# Mutating a minibinder against a Thermoprotei tetratrico peptide repeat protein

The target is the tetratrico peptide repeat group 5 domain-containing protein from Thermoprotei.

Target sequence: MDIEKLIEEGYRRPDHELEDYFRKLYEEFNDDPRIVYEYANVLDYLGKEREAIPLYREALRKGVSGKRHDMCLVQLASSLRLVGDFRESYEILSNLFHGTKEPSSLLFLSLTLVSLNKMDEAFCLMFRYILGKNEGFLEDYRRALTQYIDEICKNQGNI

Starting binder: MSERSDLSEEFLDLDASVWKEFLREFYREIVSDDDDDDGFPNRFWARKIDNALADFLAQIRERRR

Co-folded model of the target and the binder:
Amino acid sequence: MDIEKLIEEGYRRPDHELEDYFRKLYEEFNDDPRIVYEYANVLDYLGKEREAIPLYREALRKGVSGKRHDMCLVQLASSLRLVGDFRESYEILSNLFHGTKEPSSLLFLSLTLVSLNKMDEAFCLMFRYILGKNEGFLEDYRRALTQYIDEICKNQGNI
Amino acid sequence: MSERSDLSEEFLDLDASVWKEFLREFYREIVSDDDDDDGFPNRFWARKIDNALADFLAQIRERRR
């Protein structure tokens, strides 16, 4: 049985069949962290973040790896923020972003910082990333934005 | 926090079109046109990112003077 093909087959189903399909896969194949992770994803997509959180943790405990590992951390932290657990969300995303600089982790880290009322730090991370990556972006504002960002980022280390 | 608050308030006063262009560029960095090899659908990811960017913009709007 090819686990990846079972997952792909599940995602081809219409949205109203997703939860039942992946629950049955979880019931049979929960020793495989890929199945645990994808079932959590489906619950998350359907707005059941409180149910998804323990499954994301289970996938991590069972050693989900590769791209799924990093995405599992992003998804877990995103769900934690939505249910109000900002501190754990921040710690997960901060560790992940500093290790990978992956842009989705930066987005959700910035949202969590906003939720913690740390707006300057969120601006520093988001704008510095985009301005550093696309030199033509916002060129009419670039000089002023770069000056503001340099000043905000300088003070971020004191927070 | 006065100087740091003043700088953040100047960012909050940026024209809405600037914020929309920034968020659109961020979207392009995160959401690809193709599904990944690991099966996780791009449509799910795109929806999640759209919701996150809308939330960020809403937070900016709530904090404008």

All structures and effects on binding described here are computed predictions, not laboratory measurements.

## F22V

Is binding lost with F22V?

No, the prediction is a gain. In the binder's second helix, Phe22 rests against the target's Met126, Phe127, Ile130 and Phe137. Valine keeps all but Ile130, while the binder's Phe56 and Gln59 also give up contacts. Lost contacts do not explain a gain, though a smaller hydrophobic side chain may fit this patch more comfortably. This candidate becomes the incumbent.

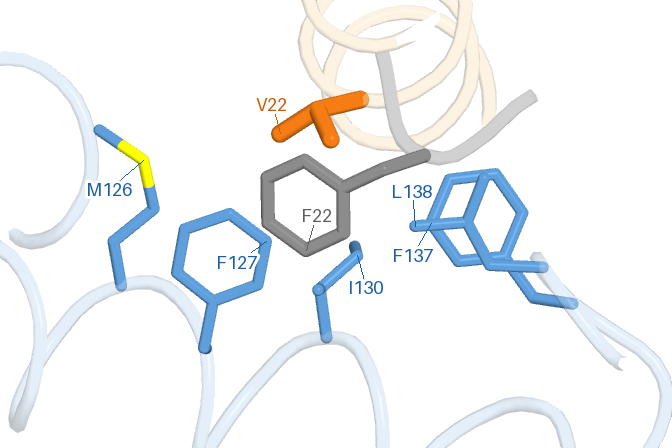
F22V, with the old side chain in gray, the new one in orange, and target residues Met126, Phe127, Ile130, Phe137 and Leu138 in blue. In every panel, a dashed line is a polar contact in that particular model; the text counts only contacts that most of the models share.

## D37I

How does D37I rate as a change to binding?

Most likely neutral, by the prediction. The backbone of the binder's loop residue Asp37 hydrogen-bonds to the target's Lys67, whereas isoleucine lies against the target's Glu8 and Tyr11. The neighboring binder residue Asp36 forms a salt bridge with Lys67, so the loop seems to trade one arrangement for another. The incumbent stays.

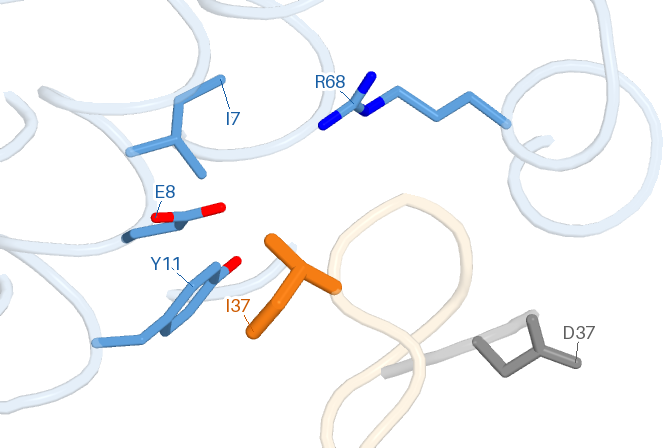
D37I, with the old binder laid onto the new pose, near target residues Ile7, Glu8, Tyr11 and Arg68.

## K48R + F56Y

If the binder carried K48R + F56Y, would it bind more strongly?

No, predicted binding weakens sharply. Both positions are in the binder's third helix. Lys48 forms a salt bridge with the target's Asp44, hydrogen-bonds to Gln75 and Ser78, and lies against Phe108. Arginine keeps the salt bridge but trades those hydrogen bonds for one to the target's Asn41 and leaves Phe108. Tyr56 still touches the target's Leu111 and Val114, but exchanges Phe123 for Met126. The disturbed polar network is a plausible cause, though either mutation could be responsible. Neither is kept.

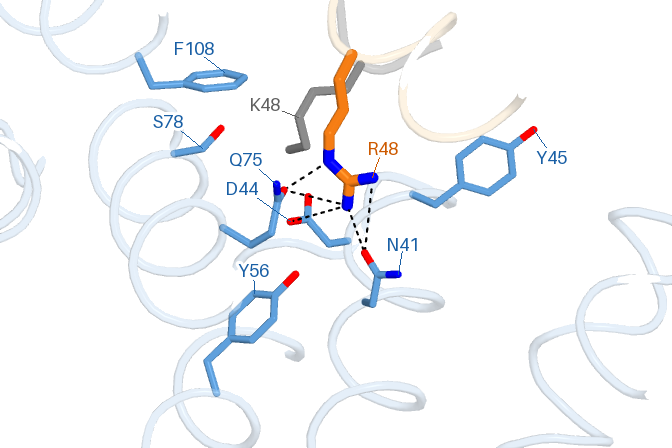
K48R among target residues Asn41, Asp44, Tyr45, Tyr56, Gln75, Ser78 and Phe108.

## K48F

Does the K48F variant bind the target more tightly than the incumbent?

No, its modelled binding is far weaker. Phenylalanine fits against the target's Val74, Gln75, Ser78 and Phe108, but its ring can supply neither the salt bridge to Asp44 nor the hydrogen bonds. New hydrophobic contacts from the binder's Ile30, Ile49 and Leu53 do not make up the loss. This pocket appears to need lysine's charged, hydrogen-donating tip, and Lys48 stays.

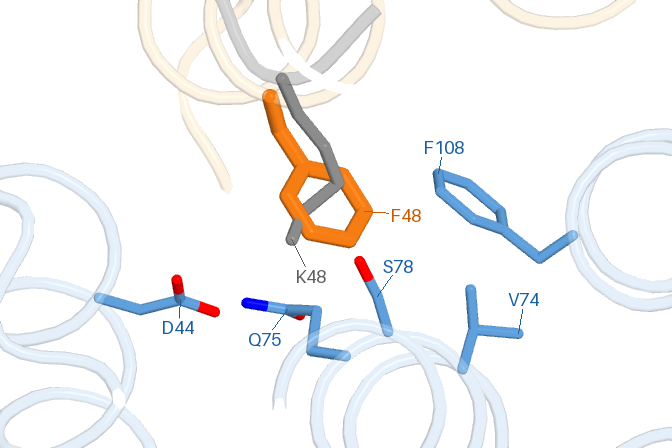
K48F beside target residues Asp44, Val74, Gln75, Ser78 and Phe108.

## L7I + L12F

Should we expect L7I + L12F to improve the binder?

No, expect a decline. In the binder's first helix, Leu7 touches the target's Glu151 and Ile152, while isoleucine reaches only Ile152. Leu12 merely grazes the target's Met119, and phenylalanine settles against both Met119 and Phe123. Isoleucine's branching near the backbone may suit the helix less well, or the new ring may shift it, but the two effects cannot be separated. The pair is dropped.

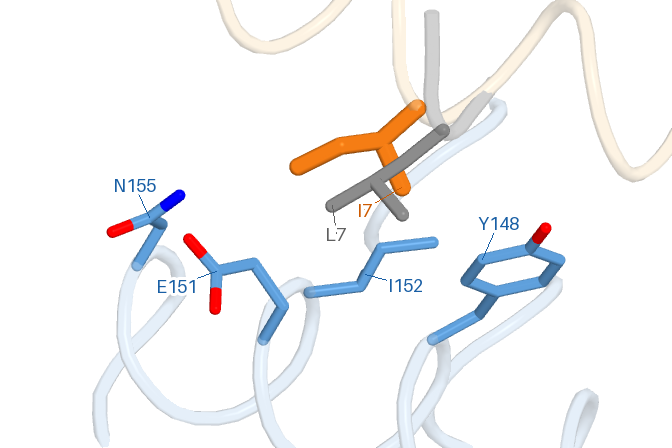
L7I near target residues Tyr148, Glu151, Ile152 and Asn155.

## E25K

Does E25K cost the binder any binding?

No, binding is predicted to hold. Glu25, in the binder's second helix, lies along the target's Ile130 and Phe137 and hydrogen-bonds to Asn134. Lysine loses that bond but touches the same residues. Tolerance of a charge reversal suggests that the side chain's hydrocarbon stem matters more here than its tip. The incumbent is unchanged.

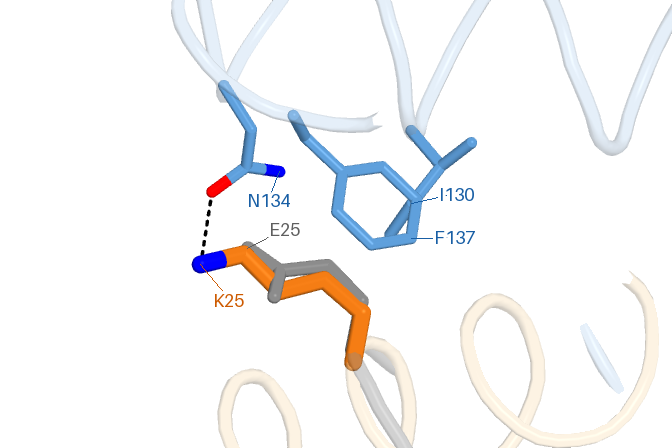
E25K against target residues Ile130, Asn134 and Phe137.

## E3D

Is E3D beneficial, harmful or neutral for binding?

Probably neutral, as modelled. Position 3 is in the loop at the binder's N-terminus, where neither side chain makes a lasting contact with the target. The binder's Glu10 loses its hydrogen bond to the target's Tyr148, at no evident cost. Shortening a loose acidic side chain seems to matter little, and the mutation is not adopted.

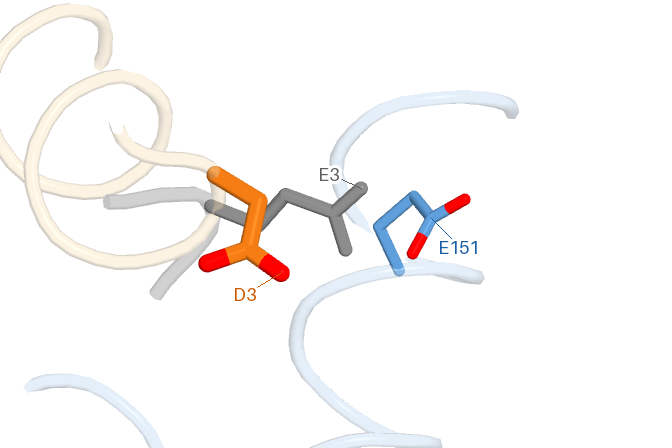
E3D, shown with the target's Glu151.

## P41F

Would P41F strengthen the binder's hold on the target?

No, predicted binding stays about the same. Pro41, in the loop before the binder's third helix, touches the target's Tyr11, while phenylalanine finds no stable partner. The binder's Phe40 moves from the target's Met71 to Tyr11 and Leu18, which may compensate. The binder's Asp38 and Gly39 also lose their contacts with the target's Met71 and Tyr37, so those look dispensable. Pro41 remains.

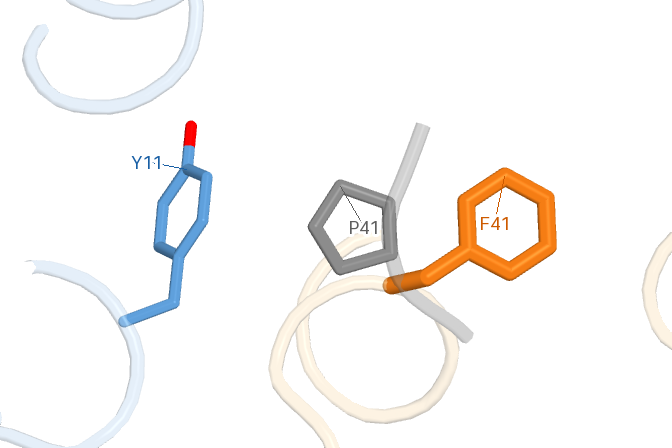
P41F, shown with the target's Tyr11.

## F26L + Q59R

Is the F26L + Q59R variant a tighter binder than the incumbent?

No, it is computed to bind more weakly. Phe26, in the binder's second helix, sits among the target's Leu106, Leu107, Met126, Tyr129 and Ile130, and the smaller leucine misses Leu106. In the third helix, replacing the lightly engaged Gln59 with arginine adds contact with the target's Val114 but puts a positive charge near its Arg81. The binder's Glu29 and Arg63 also lose hydrogen bonds. Poorer filling, charge repulsion or both could be at work, and the candidate is set aside.

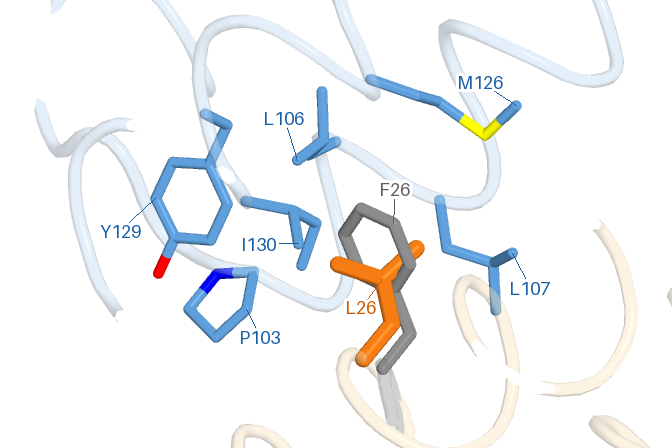
F26L among target residues Pro103, Leu106, Leu107, Met126, Tyr129 and Ile130.

## D36G + R63K

If we introduce D36G + R63K, should the binder improve?

Yes, improvement is expected. Neither aspartate nor glycine at binder loop position 36 holds on to the target. At the end of the third helix, Lys63 preserves Arg63's hydrogen bonds to the target's Asn117 and Val114 backbone, as well as its contact with Met119, and now also nestles against Val114. Lysine may fit more snugly, or glycine may relax a very acidic loop, but neither can be credited alone. Both mutations join F22V in the new incumbent.

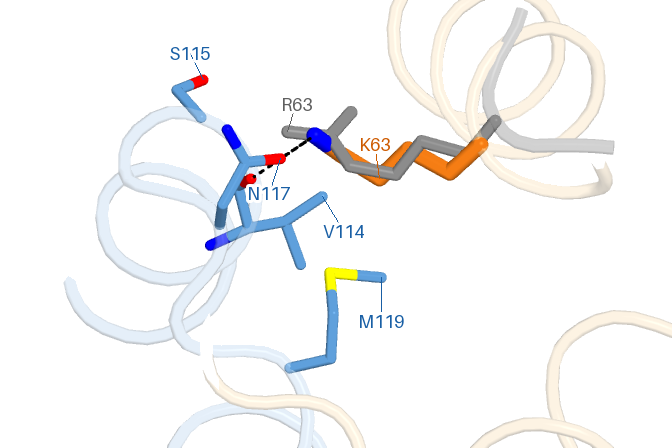
R63K beside target residues Val114, Ser115, Asn117 and Met119.

## F44R + K48F

Is binding lost with F44R + K48F?

Yes, predicted binding falls steeply. Early in the binder's third helix, Phe44 sits among the target's Tyr11, Leu18, Asn41, Val42 and Tyr45, whereas arginine only brushes Asn41, Tyr45 and Gln75. The binder's Phe48 again lacks lysine's salt bridge and hydrogen bonds. Because K48F already causes a large drop on its own, this candidate does not reveal what F44R costs. It is discarded.

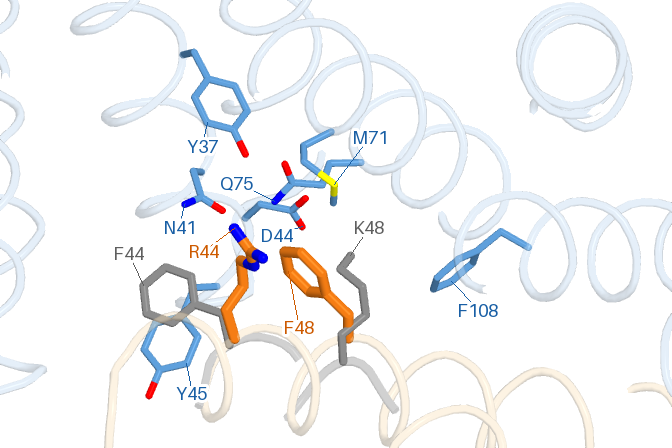
F44R + K48F among target residues Tyr37, Asn41, Asp44, Tyr45, Met71, Gln75 and Phe108.

## A16D + D55E

How should A16D + D55E be rated for binding?

Most likely harmful, according to the prediction. Position 16, in the binder's second helix, has no persistent target contact as alanine or aspartate. In the third helix, Glu55 keeps Asp55's salt bridge to the target's Arg81. These contacts leave the decline unexplained, although aspartate generally favors a helix less than alanine does, and a longer acid could alter the bridge's geometry. The incumbent stands.

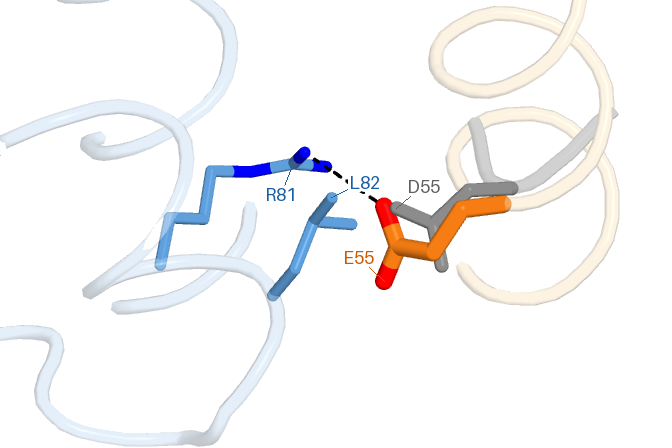
D55E near target residues Arg81 and Leu82.

## P41R + D55E

Would a binder carrying P41R + D55E bind more strongly?

No, it is predicted to bind less well. The binder's Arg41 gives up proline's contact with the target's Tyr11 and brings a positive charge close to the target's Lys67. The binder's Glu55 again pairs with the target's Arg81. Since P41F loses the Tyr11 contact harmlessly, repulsion is a likelier problem at position 41. However, D55E appears in both this decline and the previous one, so it may be responsible too. Neither mutation is retained.

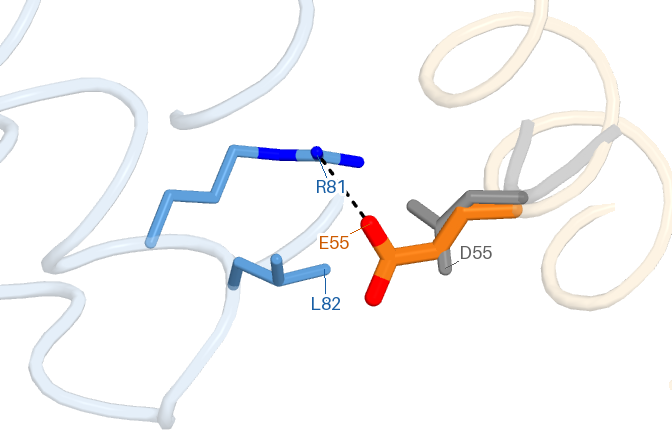
D55E, shown with target residues Arg81 and Leu82.

## I30L + K48R

Does the I30L + K48R variant bind more tightly than the incumbent?

No, computed binding is much weaker. Leu30, in the binder's second helix, touches the target's Pro103 and Ser104 just as isoleucine does. The binder's Arg48 keeps the salt bridge to the target's Asp44 and the hydrogen bond to Ser78, but loses Gln75 and Phe108. K48R is never tried alone, yet both candidates carrying it fall sharply, suggesting that positive charge is not enough and the pocket also needs lysine's shape. The incumbent is kept.

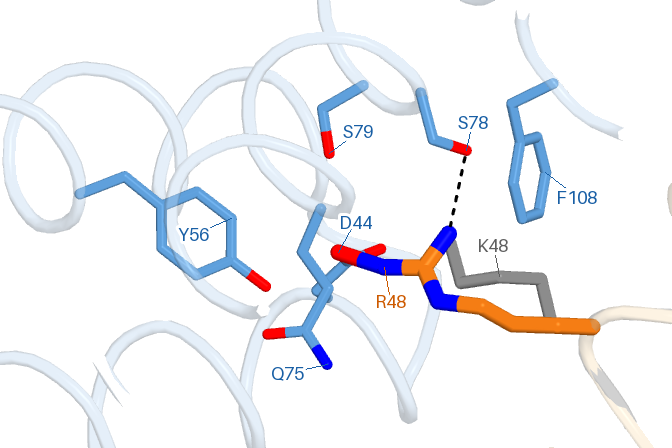
K48R among target residues Asp44, Tyr56, Gln75, Ser78, Ser79 and Phe108.

## K48F + A52G

Can we expect a better binder from K48F + A52G?

No, expect a large decline. The binder's Phe48 now lies against the target's Asp44, Tyr45 and Gln75, with none of lysine's polar bonds. One helical turn along, Ala52 only skims the target's Leu111, and glycine makes similarly faint contact with Arg81 and Leu111. Glycine may loosen the helix, but losing Lys48 could account for the result by itself. The pair is not carried forward.

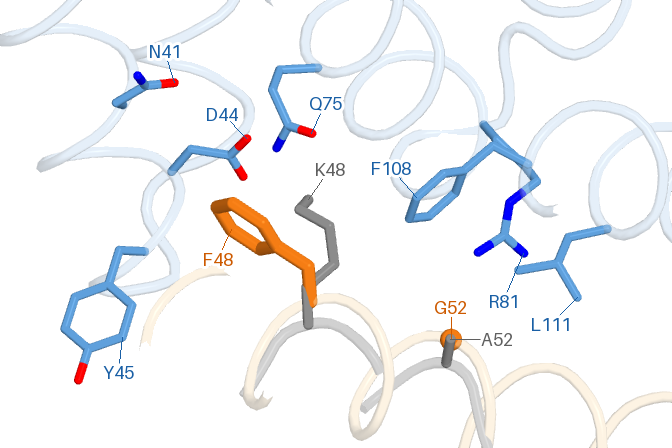
K48F + A52G beside target residues Asn41, Asp44, Tyr45, Gln75, Arg81, Phe108 and Leu111.

## F44R

Does F44R alone reduce binding?

Yes, predicted binding declines. With the binder's Lys48 in place, Arg44 forms a salt bridge with the target's Asp15 and hydrogen-bonds to the backbone of Tyr11 and Arg13. It still touches Leu18 and Tyr45, but loses the ring's close fit against Tyr11, Asn41 and Val42. The binder's Val22, Glu25 and Phe26 shed contacts too. The new polar bonds apparently cannot replace an aromatic ring in this largely hydrophobic pocket, so Phe44 stays.

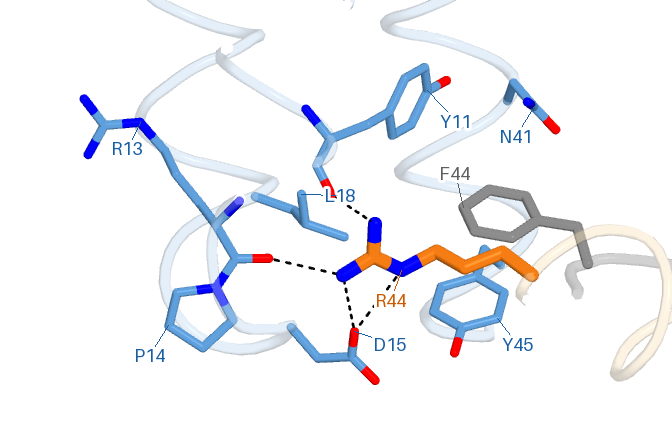
F44R among target residues Tyr11, Arg13, Pro14, Asp15, Leu18, Asn41 and Tyr45.

## The final design and what the target favors

The best design carries F22V + D36G + R63K. It is predicted to bind far better than the starting binder, with a confidently modelled interface.

Final binder: MSERSDLSEEFLDLDASVWKEVLREFYREIVSDDDGDDGFPNRFWARKIDNALADFLAQIREKRR

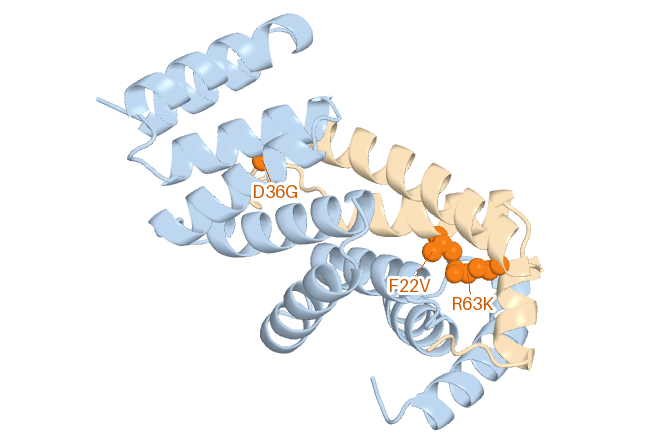
The whole final complex, with the target in pale blue, the binder in pale orange and the side chains that differ from the start as orange spheres.

Above all, the predictions favor lysine at binder position 48, where it links the target's Asp44, Gln75 and Ser78 and lies against Phe108. Every candidate that replaces it does far worse, even with arginine. They also favor an aromatic ring at binder position 44, in the pocket lined by the target's Tyr11, Leu18, Val42 and Tyr45.

Along the target's hydrophobic surface around Met126 and Phe127, the predictions prefer a compact valine to phenylalanine at binder position 22. The binder's Phe11, Trp19, Phe26, Trp45 and Phe56 supply much of the remaining nonpolar contact, though none is tested alone. On evidence from paired mutations only, the predictions support Asp55 opposite the target's Arg81, and Lys63 by the target's Val114 and Asn117 together with Gly36 in the binder's loop.

Binder positions 3, 25, 37 and 41 each tolerate a substitution without a predicted gain. The changes to avoid are replacing the binder's Lys48, trading its Phe44 for arginine and, more tentatively, placing positive charge near the target's Lys67 or Arg81.